A nanobody against a Bacteroidota arsenate reductase

The starting design was a nanobody modelled with all three CDR loops against arsenate reductase from Bacteroidota. Computation supplied every structure and every change in binding described here, and no experiment confirmed them.

Target: MLTIYGIKNCDTMKKAFQWLEAKKIPYSFHNYKEAGIDKKTLDLWLKHFPTDKLINTKGTTYRALPDADKATIGNKAKAIQLMMARPSLIKRPVWDFGNGTFYLGWNQEELEGMI

Starting design: QVQLVESGGGLVQPGGSLRLSCAASGSISSDYNNGWYRQAPGKQRELVAHITFFDITKYADSVKGRFTISRDNAKNTVYLQMNSLKPEDTAVYYCNEGDKGIYRPFSGGGSPDDSWGQGTQVTVSS

The two are predicted to dock like this:
């Protein structure tokens, strides 16, 4: 089953869900703000995406980080701890297709080839 | 399973309005999909309105522009505002709720795996 990770109140998330529902594709939604995110999941994602792709460095959560924390984002273990503490740092959506394939973000043409 | 209780049905004249409520027990999250369905005598149950946990709404063509589905997460309640009612809107109205965070495509009458209320009668007659 397809799992979509992210947050509510996000235009990109809404586009993704509208598109999936129009195609009648079943999915599970993992809400970062309600359920958080665990280390096992982040370890798996970091096999597919480097930390600088996975972390939203243009968002308000990142900009509010202490400079000391920003300086450690290149360290995988520290980046995992930051993302677990503040899931809003993580780019959205994260797409887990359930077969070892992942996608980050929204591009309808690319996603058409993956479903 | 969550328990769902519908209310707000009754007898109303054509052109009138009713607001149906569906109170959910034990659900405090907005990560559920909810719907209103109806069944008239001798007919199959049909979708009236659906709201996803991302607030994407869908309506049957026969009710578009007249009915509005909404949700109040603080009260664990889903509403159906029914305006400009017609005799053909006469039916038992059912609410339902899917599994947390799960979207499954449905085939017309809704999934038997969802949680369903007992129904509330709406009668539109002069």
């Amino acid at each position: 089953m397809l799992t979509i990770y992210g947050i509510k109140n996000c235009d990109t998330m809404k586009k993704a869900f509208q598109w999936l529902e129009a195609k009648k594709i079943p999915y599970s939604f993992h809400n970062y703000k309600e359920a958080g995110i665990d280390k096992k999941t982040l370890d798996l994602w970091l096999k597919h995406f480097p930390t600088d792709k996975l972390i939203n460095t243009k968002g308000t959560t990142y900009r509010a980080l202490p400079d000391a924390d920003k300086a450690t984002i290149g360290n995988k273990a520290k980046a995992i701890q930051l993302m677990m503490a503040r899931p809003s740092l993580i780019k959205r959506p994260v797409w887990d297709f359930g077969n070892g394939t992942f996608y980050l973000g929204w591009n309808q043409e690319e996603l058409e080839g993956m479903i | 399973q969550v328990q769902l209780v519908e209310s707000g049905g009754g007898l109303v004249q054509p052109g009138g309005s009713l607001r149906l409520s569906c109170a959910a027990s034990g659900s405090i999250s907005s990560d559920y999909n909810n719907g209103w369905y109806r069944q008239a005598p001798g007919k199959q149950r049909e979708l009236v309105a659906h709201i996803t946990f991302f607030d994407i709404t869908k309506y049957a063509d026969s009710v578009k522009g007249r009915f509005t589905i909404s949700r109040d997460n603080a009260k664990n309640t889903v509403y159906l505002q029914m305006n400009s009612l017609k005799p053909e809107d006469t039916a038992v109205y059912y609410c339902n709720e899917g599994d947390k965070g799960i979207y499954r495509p449905f085939s017309g009458g809704g999934s038997p795996d969802d949680s369903w209320g007992q129904g509330t009668q709406v009668t539109v007659s002069s």

Residues are numbered sequentially along each chain, not by an antibody scheme. In CDR1, Ser30 hydrogen-bonded to target Lys8, and Asp31 formed a salt bridge with that lysine while lying near the like-charged target Glu34. In CDR2, Phe53, Phe54 and Ile56 gathered around target Phe17, and Thr52 rested on target Glu21. In CDR3, Gly101 and Tyr103 made backbone hydrogen bonds with target Phe29 and Tyr27, respectively, and Lys100 paired with Glu34. This design served as the first lead.

Design 1. Incorporating T52S was predicted to leave affinity about the same. Without the threonine methyl group, this CDR2 residue only grazed target Glu21, while binder Asp31 gained contact with target Phe29. The methyl appeared dispensable, but the edit was not kept.

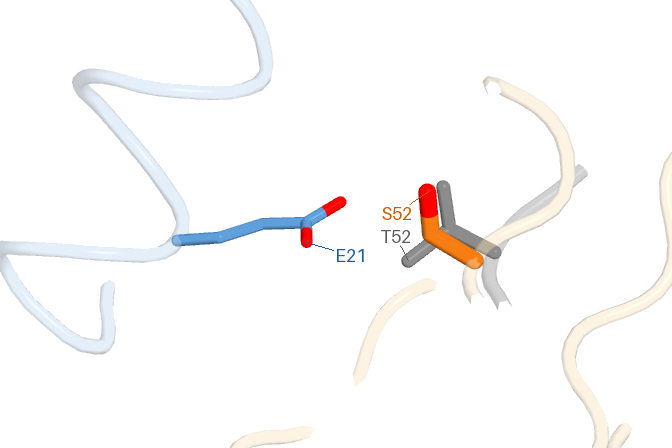
T52S beside target Glu21, with the old side chain in gray, the new one in orange and target residues in blue. Only one of the repeated predictions is pictured each time, with dashes for its possible hydrogen bonds; the text goes by what most predictions agree on, which may be fewer bonds.

Design 2. The D31V, F54R form of the binder was predicted to grip the target far less tightly. No reliable pose emerged, so the new contacts were unknown. Valine could not preserve the salt bridge to target Lys8, and arginine put a positive charge where a ring had lain against Lys8, Met13 and Phe17. Either edit might have been responsible, and both were dropped.

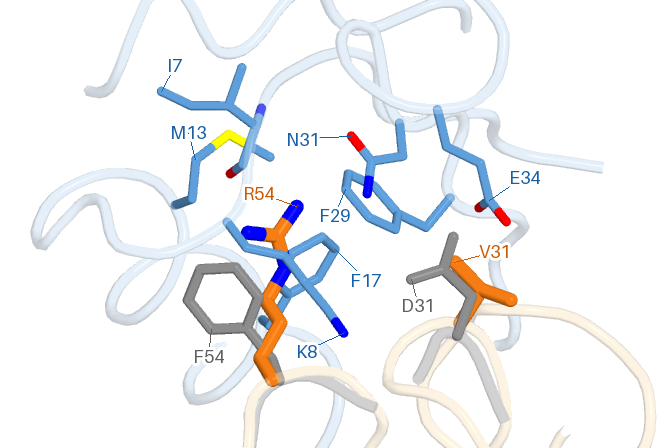
D31V and F54R laid onto the earlier design's pose, near target Lys8, Met13, Phe17 and Glu34.

Design 3. When S30K and F54L were introduced, the predicted complex was much weaker. This variant also could not be placed with confidence. Replacing a hydrogen-bond partner of target Lys8 with another lysine may have caused repulsion, but that could not be separated from the change at binder position 54. The starting design remained the current lead.

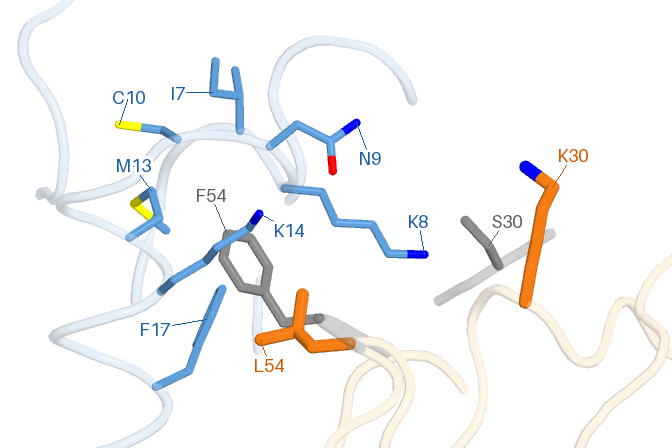
S30K and F54L near target Lys8, Met13 and Phe17.

Design 4. Incorporating F106P was predicted to boost affinity. Neither residue at this CDR3 position touched the target steadily, so contacts did not explain the gain. Proline restricts the backbone and may have steadied the loop in a useful shape. This design became the current lead.

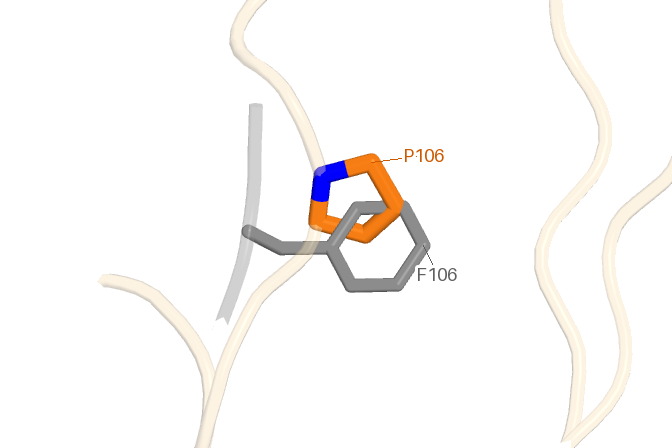
F106P, with no target residue close enough to be drawn.

Design 5. The T52S, G101N form was predicted to grip more tightly. Binder Ser52 hydrogen-bonded to target Glu21, where threonine had only packed. Binder Asn101 kept glycine's backbone bond to target Phe29 and added packing against it, although binder Ser30 lost one of its bonds to Lys8. The earlier neutral result for T52S hinted that G101N mattered, but it was never tested alone. Both edits were carried forward.

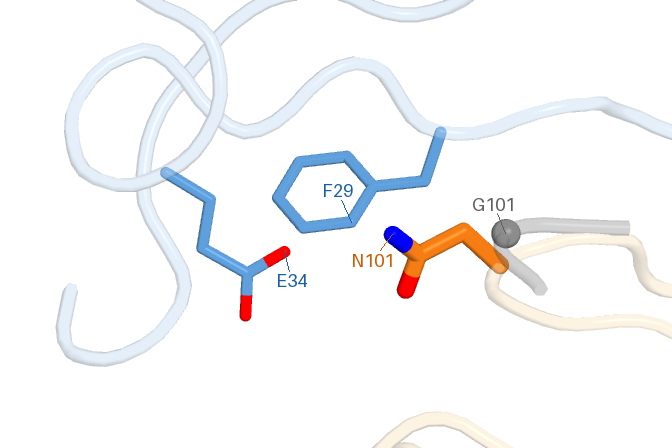
G101N beside target Phe29 and Glu34.

Design 6. When D31T and F54W were introduced, the modelled complex was about as tight as the current lead's. Binder Thr31 gave up both the salt bridge to target Lys8 and the like-charge approach to Glu34. Tryptophan extended the packing of position 54 from target Lys8 and Phe17 to Met13, Lys14 and Phe29. Gains and losses may have cancelled, and neither edit was retained.

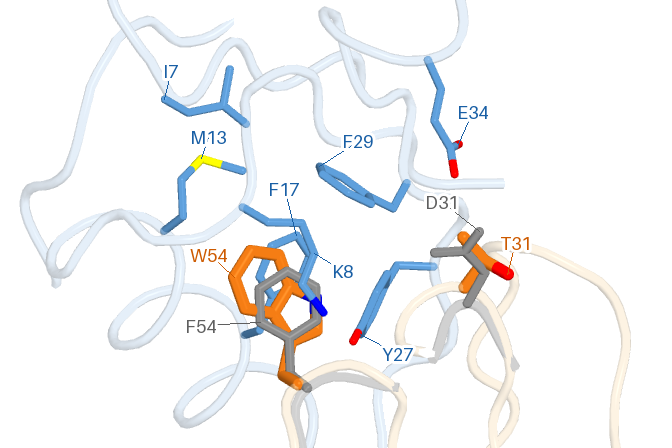
D31T and F54W among target Lys8, Met13, Phe17, Phe29 and Glu34.

Design 7. Incorporating I56V and K58N made little difference to predicted affinity. Binder Ile56 had covered Phe17, Gln18 and Glu21 on a target helix, whereas the shorter valine reached only Glu21. Position 58 brushed target Lys24 before and after. New contacts from binder Ser30 and Phe53 to target Lys8 perhaps compensated for the lost packing. The current lead stood.

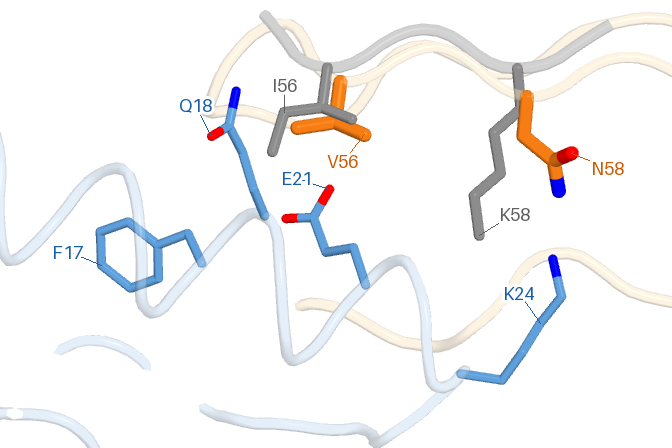
I56V and K58N near target Phe17, Gln18, Glu21 and Lys24.

Design 8. The F53Y form was predicted to grip about as tightly as the current lead. The more polar ring kept target Phe29 but traded Tyr27 for packing and a backbone hydrogen bond with Lys8. Binder Phe54 took up the Tyr27 contact, while Asn101 and Tyr103 lost packing on target Phe29 and Ile25, respectively. The interface seemed to rearrange without net benefit, and the edit was set aside.

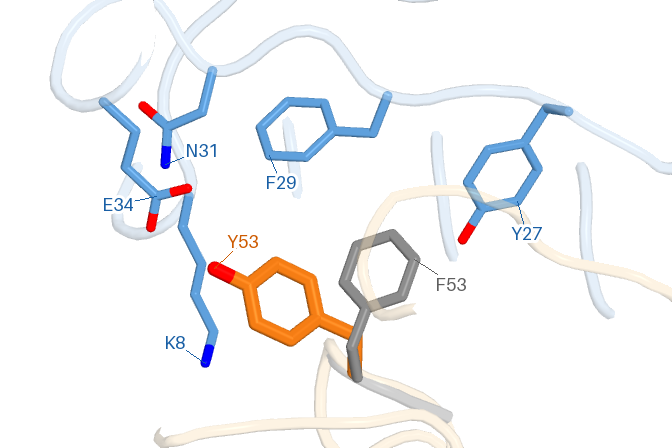
F53Y among target Lys8, Tyr27 and Phe29.

Design 9. When Y103R was introduced, the computed complex was far weaker. In CDR3, the tyrosine had lain across target Glu21, Ile25 and Tyr27. Arginine kept the backbone bond and packing with Tyr27 alone, forming no salt bridge with Glu21 despite its charge. Binder Ser52 and Ile56 also lost their hold on Glu21. A flexible, charged chain was apparently a poor substitute for the ring, so tyrosine stayed.

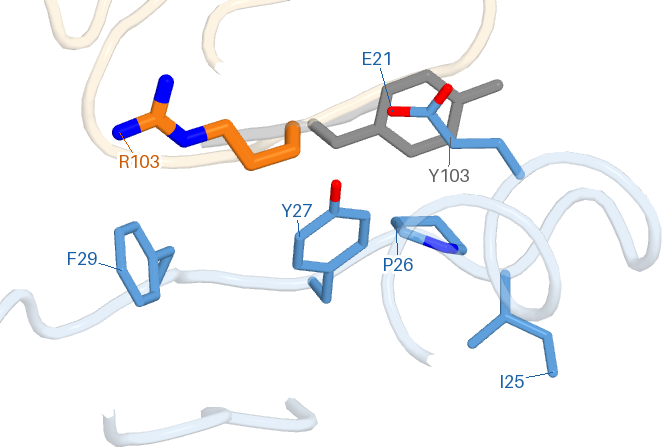
Y103R beside target Glu21, Ile25 and Tyr27.

Design 10. Incorporating Y103N was predicted to reduce affinity sharply. Asparagine preserved the backbone bond to target Tyr27 and still touched Glu21 and Tyr27, but like arginine it missed Ile25. Because the Ile25 contact had also lapsed harmlessly in design 8, the likelier cause was the loss of the broad aromatic surface as a whole. The edit was rejected.

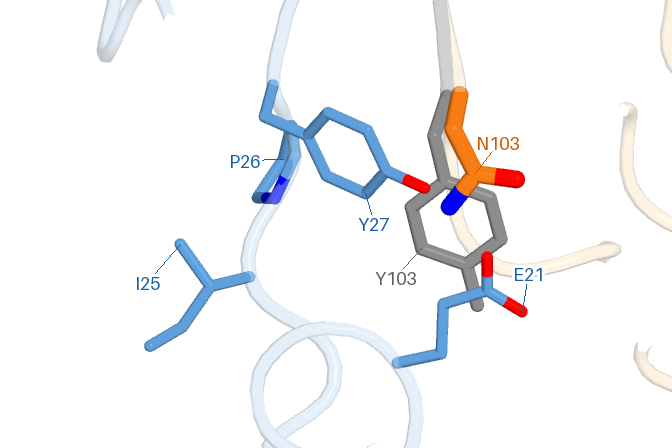
Y103N beside target Glu21, Ile25 and Tyr27.

Design 11. The D31Q, F54S form was predicted to grip more tightly. Binder Gln31 surrendered the salt bridge to target Lys8, but replaced a like-charge encounter with packing and a hydrogen bond to Glu34. Binder Ser54 left Lys8, still touched target Phe17 and hydrogen-bonded to Glu21, while binder Phe53 gained packing on Phe17. Offering neutral donors to both glutamates plausibly helped, though the credit could not be divided. This became the current lead.

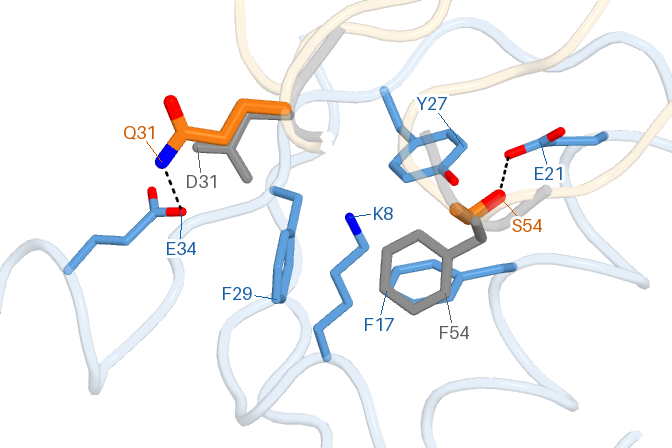
D31Q and F54S among target Lys8, Phe17, Glu21 and Glu34.

Design 12. When S52H was introduced, the predicted complex was much weaker. Histidine packed on target Phe17 and hydrogen-bonded to Tyr27, but abandoned serine's bond to Glu21. Binder Ser54 and Ile56 lost Glu21 too, and Phe53 lost its backbone bond to target Lys8. The ring probably displaced CDR2 at a site where serine and threonine had both fitted. Serine was retained.

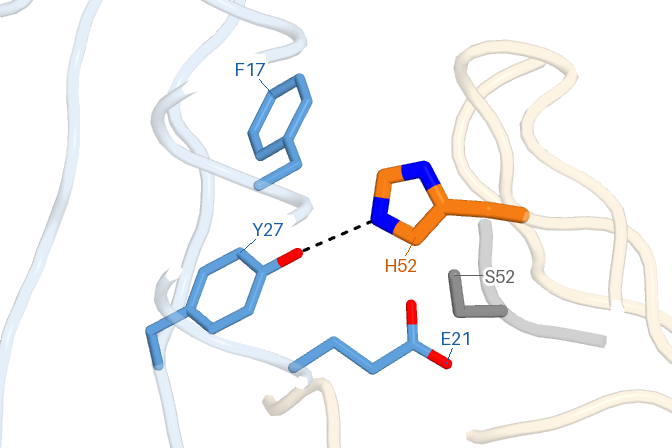
S52H among target Phe17, Glu21 and Tyr27.

Design 13. Incorporating F53D and I56H was predicted to lower affinity greatly. The modelling found no dependable pose. Binder Phe53 had packed against target Phe17, Tyr27 and Phe29, an aromatic patch ill suited to a carboxylate, and histidine replaced the nonpolar cover that Ile56 gave the helix. Either substitution could have disrupted the fit, and neither was kept.

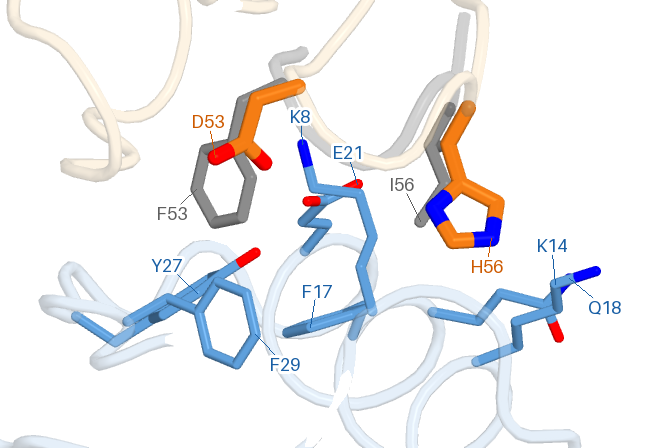
F53D and I56H near target Phe17, Gln18, Glu21, Tyr27 and Phe29.

Design 14. The Y103N form of the current lead, now carrying Gln31 and Ser54, was predicted to grip far less tightly. As in design 10, the backbone bond to target Tyr27 survived and the packing on Ile25 vanished. The new hydrogen bonds elsewhere evidently could not cover for the ring, and the edit was discarded.

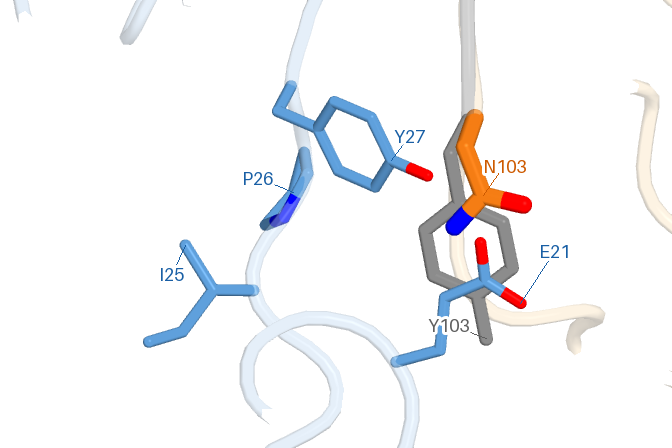
Y103N near target Glu21, Ile25, Pro26 and Tyr27.

Design 15. When S30T and Y103N were introduced together, the modelled complex was far weaker. Binder Thr30 kept serine's backbone hydrogen bond with target Lys8. Binder Asn103 again missed target Ile25, and Asn101 lost its packing on Phe29. Y103N alone had caused a comparable drop, so it probably accounted for this one. The current lead was unchanged.

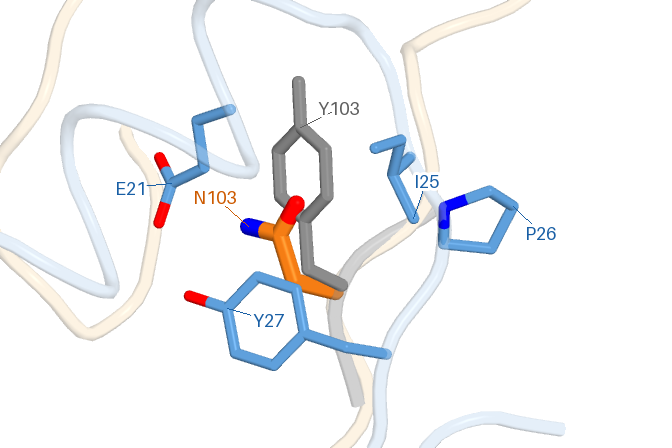
Y103N facing target Glu21, Ile25 and Tyr27.

The best design overall was design 11, which carried D31Q, T52S, F54S, G101N and F106P. It had a confidently modelled interface and was predicted to bind far better than the start.

Final design: QVQLVESGGGLVQPGGSLRLSCAASGSISSQYNNGWYRQAPGKQRELVAHISFSDITKYADSVKGRFTISRDNAKNTVYLQMNSLKPEDTAVYYCNEGDKNIYRPPSGGGSPDDSWGQGTQVTVSS

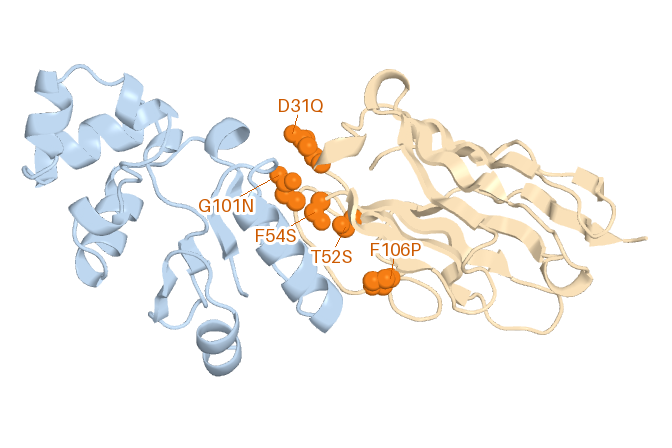
The whole final complex, with the target in pale blue, the binder in pale orange and side chains that differ from the start as orange spheres.

Taken together, the predictions favored aromatic packing flanked by neutral hydrogen-bond donors. Binder position 103 was best served by tyrosine, covering target Glu21, Ile25 and Tyr27. Position 53 suited phenylalanine or tyrosine against the target's aromatic patch, with isoleucine or valine at 56 on the neighboring helix. Small hydroxyl side chains at 52 and 54 served target Glu21, and amides at 31 and 101 both hydrogen-bonded to Glu34 in the final model, although these residues were gained in paired edits. Backbone bonds held CDR3 to target Tyr27 and Phe29, and proline was favored at binder position 106 despite making no steady contact.

The clearest things to avoid, according to the predictions, were arginine or asparagine at 103 and a bulky ring at 52. New charges at 30, 53 or 54 also accompanied large predicted losses, but each came with a second edit and remained only a suspect.